Side-chain changes in a nanobody against a Bacteroidota protein

The target was a carboxypeptidase regulatory-like domain-containing protein from Bacteroidota, possibly a single domain of it. Its site consisted mostly of loops, one rich in methionine and proline, together with several strand residues. All structures and effects on binding described here came from computation rather than measurement.

Target sequence: MKHVLIWMLLSFASYACHKSNTVTSGCDILNTYAQNAQKVTITKGVWGTVSLMEGNCMPMVPPATNTCKHCPVQRTIKVYPYTLQQNATLVPNTASFYESFNVPAVAEITADANGFYEINLPDGQYSLAIVENGKLYASGLDEQGGLNPVTINGGVQKVNLIMTYKAVF

Starting nanobody (VHH) sequence: EVQLVESGGGLVQPGGSLTLSCAASGFRFSDNIMAWYRQAPGKKRELVAGIKPTGSTSYMDSVKGRFTISRDNAKNSVYLQMNSLRAEDTAVYYCATKVINREEVFDVWGQGTLVTVSS

Predicted starting complex, target first:
């Protein structure tokens, strides 16, 4: 009887250890998003978190060891007038890296160590880029082909900027 | 509303073929990886095949050379051509993606379509 109870206690400990093994190798991006939302001070413009996904980022079936690292990163964000992809210069053989948007940036900021950024902007339409490896990274397009678009109309817009070029899907 | 709907499952003889389809809506399909998973009775759900926006594909070892994943961005659809089917391929097949947009990152699953390979 005493040996059976010891075995059951060890079994519960083993089960608890398996439960704790789910997301220990990476960052907690959802917690980072929540923490960064508390930092916002602007009343007009754009704010968000810059992050990088790395590793095997396929949809996960619990309980699985998380193989996708999704962490905030400290990067420079450049703000451009609304820019169509067709007017930008794509880095050959890439899907999301640009040599240039072929217009001057109207603002820029470097995200903090937790990937938080905010930029005061007047009303208007803009395109956002992350400076990555000396190039401009922009992974989003709207229906007109506008690169990473954001419209400012009297308030703040949350735009999380996610780089996926190191992720395997 | 983000949605994935599978179709094309059914009963097939060993050595036979089926084409599964998955119709996507509510997100920018052309920018997202698409994947097929399967779950056999009493087993864990497993990745079968994936296809990137670039058209690059990946397969689990046991289906390489027999299954082909493809996508049609104009129809917002992903397909799984399954050839040389075996009894071990019997499972519910799920279409899945990871939606990555400016505000959120989340997984989306279809309801599944049953494939039965039986004599």
């Amino acid at each position: 009887m005493k040996h059976v109870l010891i075995w059951m206690l060890l079994s519960f400990a083993s089960y608890a250890c398996h439960k704790s093994n789910t997301v220990t190798s990476g960052c907690d991006i959802l917690n980072t998003y929540a923490q960064n939302a508390q930092k916002v001070t602007i009343t007009k413009g754009v704010w968000g978190t810059v992050s990088l996904m790395e590793g095997n980022c396929m949809p996960m079936v619990p309980p699985a060891t998380n193989t996708c690292k999704h962490c905030p990163v400290q990067r420079t964000i450049k703000v451009y007038p609304y820019t169509l992809q067709q007017n930008a210069t794509l880095v050959p053989n890439t899907a999301s890296f640009y040599e240039s948007f072929n217009v001057p940036a109207v603002a820029e900021i470097t995200a903090d160590a937790n990937g938080f950024y905010e930029i005061n902007l007047p009303d208007g339409q803009y395109s956002l880029a992350i400076v990555e490896n000396g190039k401009l990274y922009a992974s989003g397009l709207d229906e007109q082909g506008g690169l990473n678009p954001v419209t400012i109309n009297g308030g703040v817009q949350k735009v999380n900027l996610i780089m996926t070029y190191k992720a395997v899907f | 509303e983000v949605q994935l709907v599978e179709s094309g499952g059914g009963l097939v003889q060993p050595g036979g073929s089926l084409t599964l389809s998955c119709a996507a809506s509510g997100f920018r399909f052309s920018d997202n990886i698409m994947a097929w998973y399967r779950q056999a009775p009493g087993k864990k759900r497993e990745l079968v095949a994936g296809i990137k926006p670039t058209g690059s594909t990946s397969y689990m070892d046991s289906v390489k050379g027999r299954f082909t994943i493809s996508r049609d961005n104009a129809k917002n659809s992903v397909y799984l051509q399954m050839n040389s089917l075996r009894a071990e391929d019997t499972a519910v097949y799920y279409c899945a993606t990871k939606v990555i947009n400016r505000e959120e990152v989340f997984d989306v699953w279809g309801q599944g379509t049953l494939v039965t390979v039986s004599s």

Numbering ran sequentially along each chain, without an antibody scheme. In the starting model, nanobody framework residues Y37, R45, L47 and W109 lay against the target loop spanning M58 to V61. The nanobody's CDR1 and CDR2 loops reached target F169, while CDR3 stretched from target P59 across M53 to N160. This sequence was the first working design, and a mutant replaced the working design only by outranking it.

The first mutant, I100F in CDR3, was predicted to diminish binding. The isoleucine had rested against target M53, T164 and F169, whereas the phenylalanine mutant could not be placed reliably on the target. Both side chains are hydrophobic, so the difficulty may have been the size and flat shape of the ring.

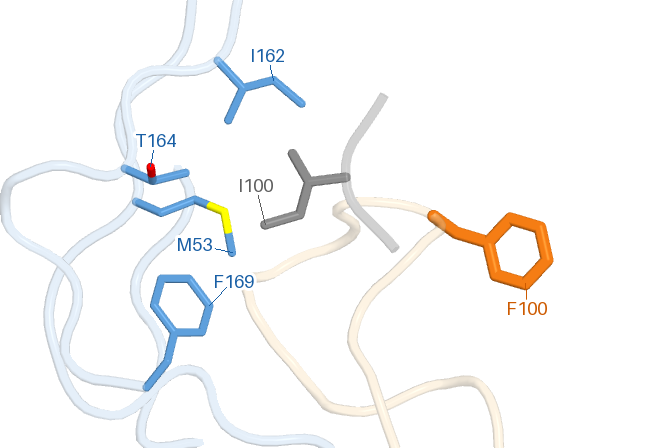
I100F laid onto the earlier pose near target M53, I162, T164 and F169, with the old side chain gray, the new one orange and target residues blue. Throughout, dashed lines are the polar contacts of just the one model drawn; the text counts only contacts that most of the models share.

Combining S58D in CDR2 with N101S in CDR3 also diminished predicted binding. Nanobody S58 had made no consistent target contact, and N101 had only grazed target I162. These sparse contacts did not explain why the mutant lacked a dependable binding position, and the starting sequence remained the working design.

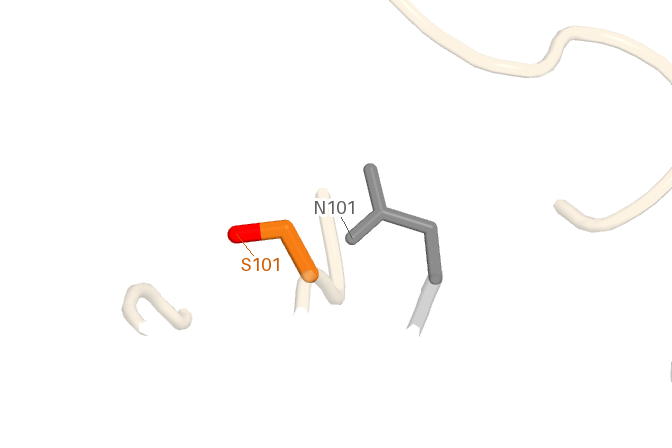
N101S, with no target residue close enough to be drawn.

The change I33F, in CDR1, was predicted to boost binding greatly. Isoleucine had touched target M58 and F169, and phenylalanine kept these neighbors while also reaching P59. Elsewhere, nanobody R102 gained a further hydrogen bond from its backbone to target N160. Aromatic rings pack well against methionine and proline, so the larger side chain probably filled this nonpolar patch more completely. The mutant became the working design.

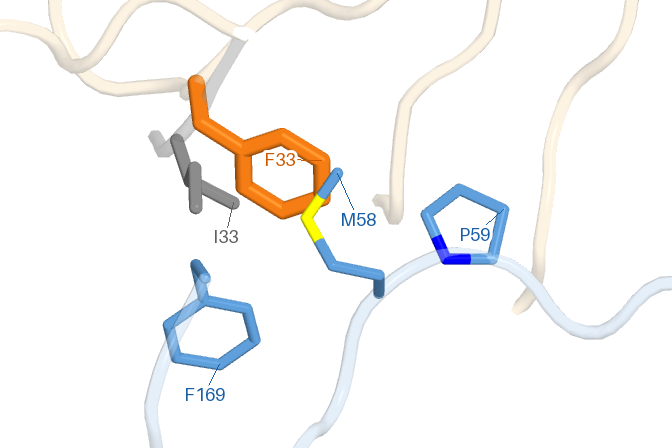
I33F with target M58, P59 and F169.

With R102K in CDR3, predicted binding was sharply diminished. Arginine had contacted target P149 and V159 and hydrogen-bonded to the P149 backbone, while its own backbone paired with that of target N160. Lysine retained only a hydrogen bond from its backbone to N160. Preserving the positive charge was therefore not enough, perhaps because the backbone pairing and the packing against V159 had been lost.

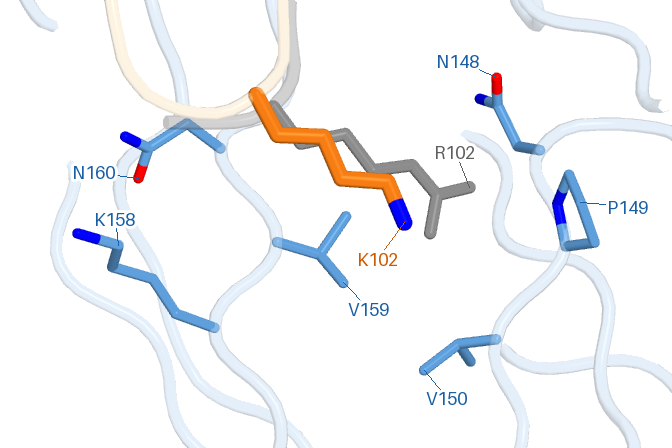
R102K with target P149, K158, V159 and N160.

The next mutant joined A35L in CDR1 to T97L in CDR3 and was expected to diminish binding greatly. Nanobody A35 had only brushed target M58, as T97 had P59, and with the leucines no convincing complex emerged. Extra bulk may have crowded the target loop or the nanobody's own structure, although neither change was tested alone.

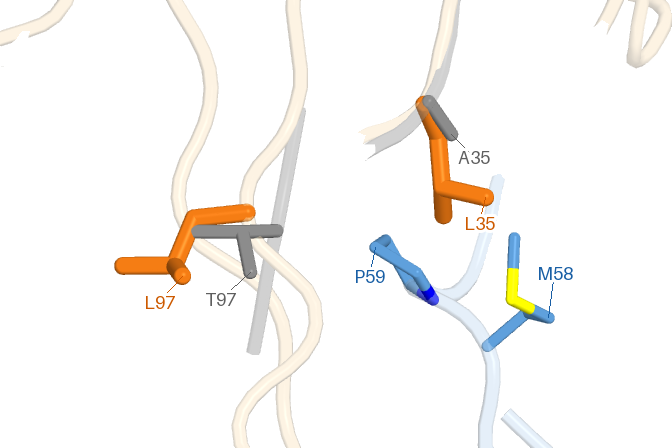
A35L and T97L laid onto the earlier pose beside target M58 and P59.

F33Y, in CDR1, strongly diminished modelled binding. Phenylalanine had nestled among target M58, P59 and F169, but the tyrosine mutant had no trustworthy placement. Tyrosine differs only by a hydroxyl group, which suggested that this patch lacked either the room or a hydrogen-bond partner for it. F33 was retained.

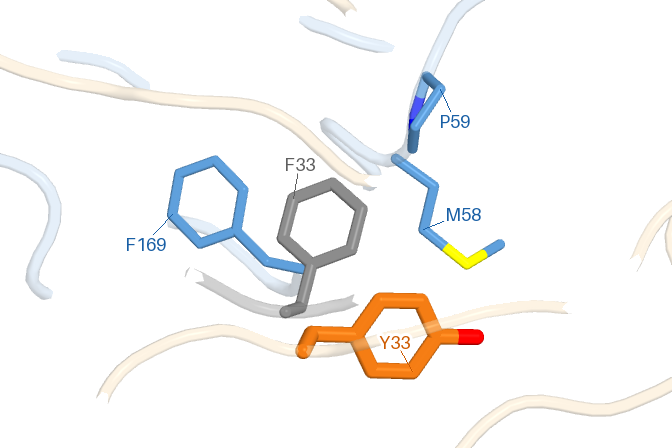
F33Y with target M58, P59 and F169.

Together, K52R in CDR2 and D107N in CDR3 were predicted to diminish binding severely. Nanobody K52 had made only glancing contact with target F169, whereas D107 had lain against P59 and hydrogen-bonded to the M60 backbone. The mutant's position on the target was uncertain. Neutral asparagine generally accepts hydrogen bonds less strongly than aspartate, a plausible cause, but the arginine could also have contributed.

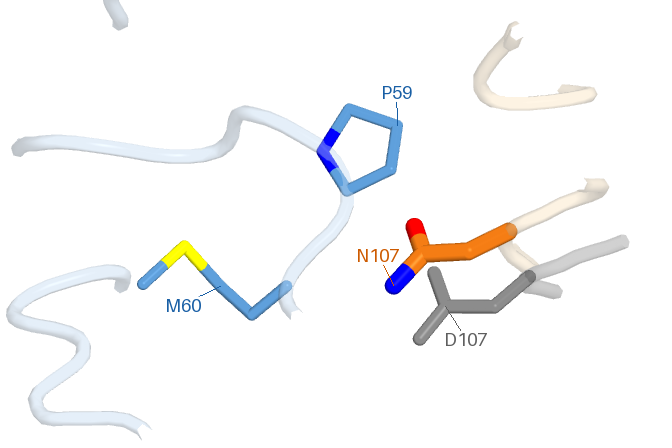
D107N with target P59 and M60.

Computed binding was also greatly diminished by the CDR3 pair R102T and D107L. The original residues had formed hydrogen bonds in separate parts of the site, R102 with target P149 and N160, and D107 with target M60. No reliable arrangement was found for the mutant. A leucine side chain cannot form hydrogen bonds, but its effect could not be separated from that of the threonine.

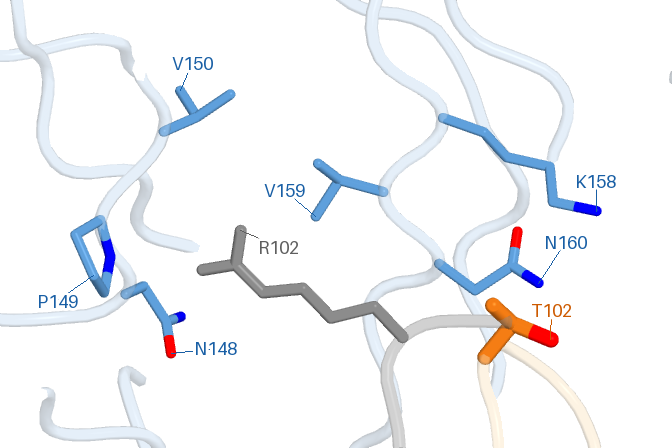
R102T laid onto the earlier pose near target P149, V159 and N160.

The single CDR3 change D107W was predicted to diminish binding by a wide margin. Aspartate's contacts with target P59 and the M60 backbone gave way to a poorly defined complex. Tryptophan is much larger and cannot accept a hydrogen bond as a carboxylate does. A need for a small, charged acceptor here would also fit the mutants that contained asparagine or leucine.

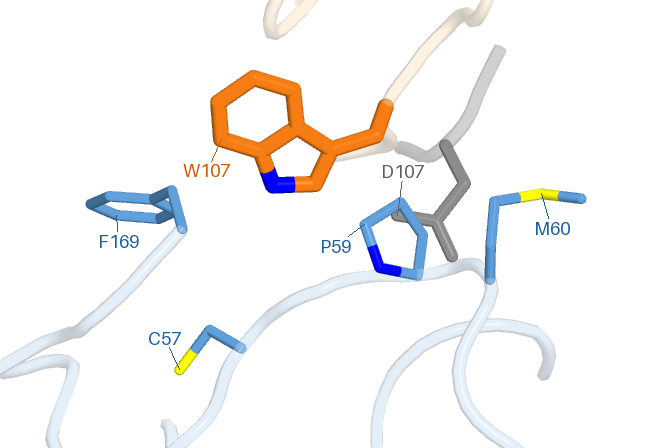
D107W with target C57, P59, M60 and F169.

K98V, also in CDR3, diminished predicted binding. Lysine had extended to target M53 and C57, while the shorter valine met P59 and F169 instead, and nanobody I100 lost its contact with target M53. Lysine has a long hydrocarbon stem beneath its charge, and that reach probably served this surface better than a compact branched group. K98 stayed in the working design.

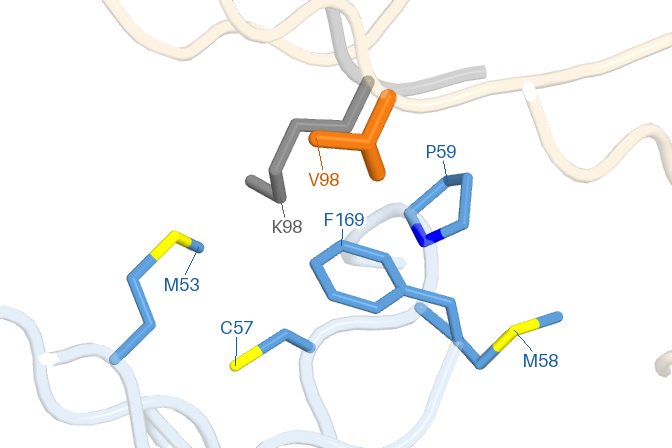
K98V with target M53, C57, M58, P59 and F169.

For I100T in CDR3, the prediction was greatly diminished binding. In the working design, isoleucine sat among target M53, I162 and F169, and with threonine the nanobody could not be positioned with confidence. Threonine is similarly branched but smaller and more polar. Taken with I100F, this suggested that the position needed both hydrophobic character and a suitable size.

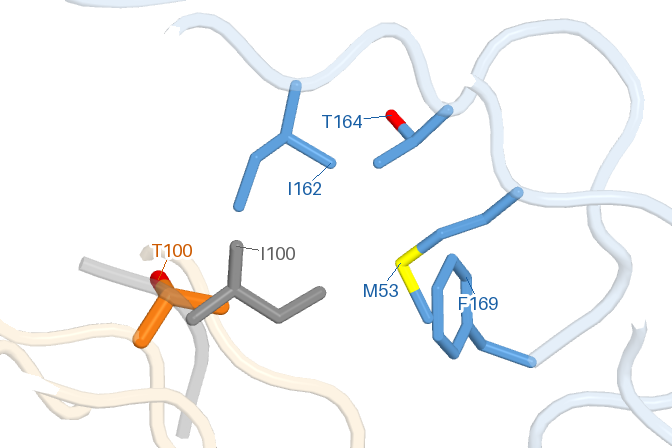
I100T laid onto the earlier pose near target M53, I162, T164 and F169.

The adjacent change N101L was likewise expected to diminish binding steeply. Asparagine had scarcely met target I162, so its target contacts did not account for the mutant's uncertain placement. It may have helped to shape CDR3, since asparagine readily adopts turn conformations. That would also be consistent with the earlier mutant containing N101S.

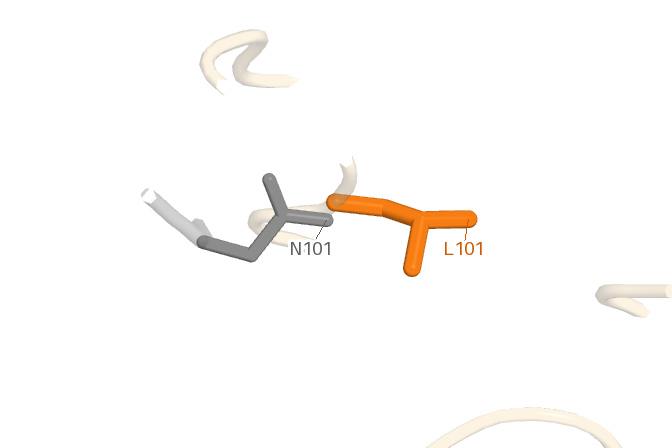
N101L laid onto the earlier pose, with no target residue close enough to be drawn.

V105A, in CDR3, was predicted to boost binding. Valine had touched target M53 and H70, and alanine kept only M53. Nanobody I100 also lost contact with target M53, while R102 lost its packing against target P149 and its additional hydrogen bond to N160. These losses did not explain the improvement, though a smaller side chain might have let the loop settle with less strain. A105 joined F33 in the working design.

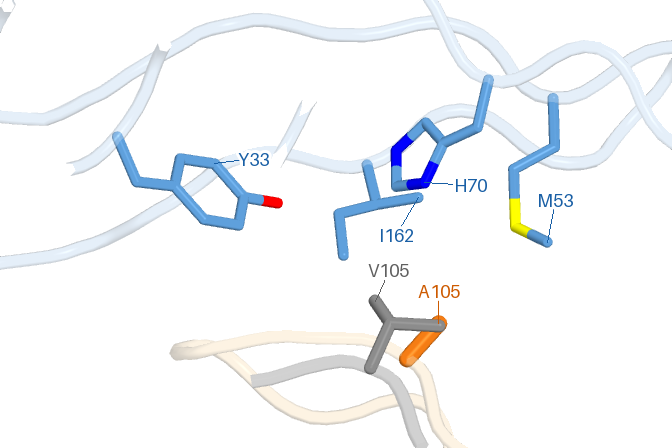
V105A with target Y33, M53, H70 and I162.

A mutant carrying E104W and D107V, both in CDR3, greatly diminished computed binding. Nanobody E104 had only skimmed target L30, Y33 and I162, while D107 had engaged target P59 and M60. The mutant gave no dependable model of the complex. Losing the aspartate was a likely contributor, given the other results at that position, but an effect of the bulky tryptophan could not be excluded.

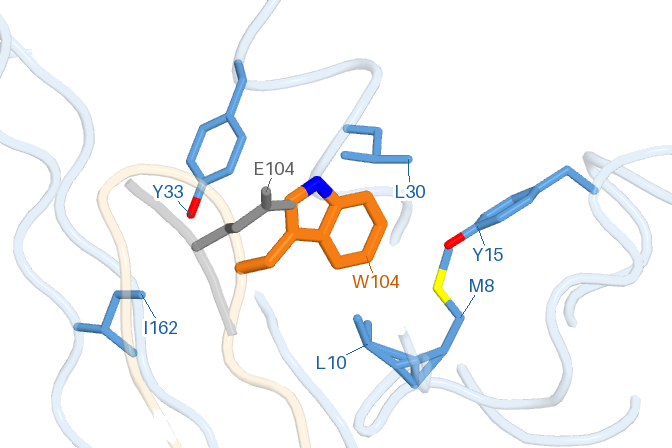
E104W with target M8, L10, Y15, L30, Y33 and I162.

The CDR3 changes R102S and E104G together boosted predicted binding. Serine gave up arginine's hydrogen bond to target P149 but kept the packing against V159 and the backbone pairing with N160, both of which lysine had lost. Glycine lay in light contact with target Y33, N160 and I162. Its flexibility may have helped the loop fit along the target backbone, although neither change could be credited separately. Both entered the working design.

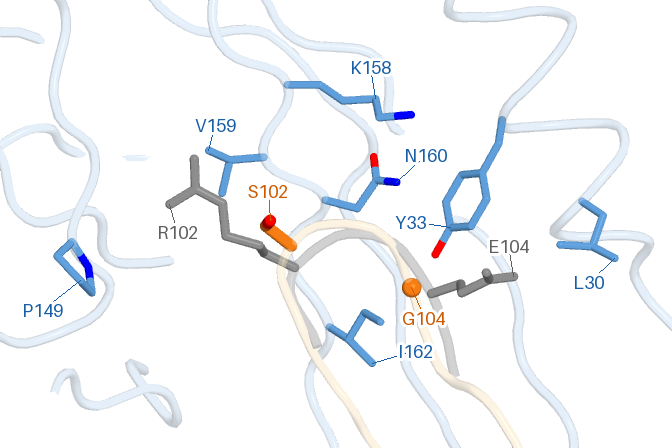
R102S and E104G with target L30, Y33, P149, K158, V159, N160 and I162.

The best design of the series thus carried I33F, R102S, E104G and V105A. It was predicted to bind far better than the starting nanobody, and its interface was modelled with confidence.

Final sequence: EVQLVESGGGLVQPGGSLTLSCAASGFRFSDNFMAWYRQAPGKKRELVAGIKPTGSTSYMDSVKGRFTISRDNAKNSVYLQMNSLRAEDTAVYYCATKVINSEGAFDVWGQGTLVTVSS

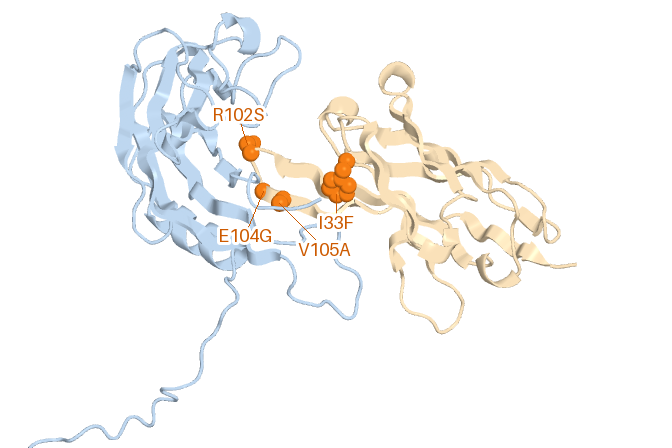
The whole final complex, with the target pale blue, the nanobody pale orange and side chains that differ from the start as orange spheres.

Overall, the predictions favored a binder that surrounded the target's M58 to V61 loop and covered the nearby hydrophobic surface. Nanobody position 33 did best with phenylalanine against target M58, P59 and F169. Nanobody Y37, R45, L47, A96 and W109 also lined that loop, although they were never varied. In CDR3, the favored side chains were a long lysine at 98 reaching target M53 and C57, a medium-sized hydrophobic isoleucine at 100 against target I162 and F169, and an aspartate at 107 bonding to the target M60 backbone.

Along the rest of CDR3, the predictions favored asparagine at 101, a small alanine at 105, and serine at 102 combined with glycine at 104. This arrangement preserved the backbone pairing with target N160 and placed nanobody E103 in a salt bridge with target K158. The changes to avoid in the binder were a hydroxyl on the ring at 33, valine at 98, phenylalanine or threonine at 100, leucine at 101, lysine at 102, paired leucines at 35 and 97, and replacement of the aspartate at 107.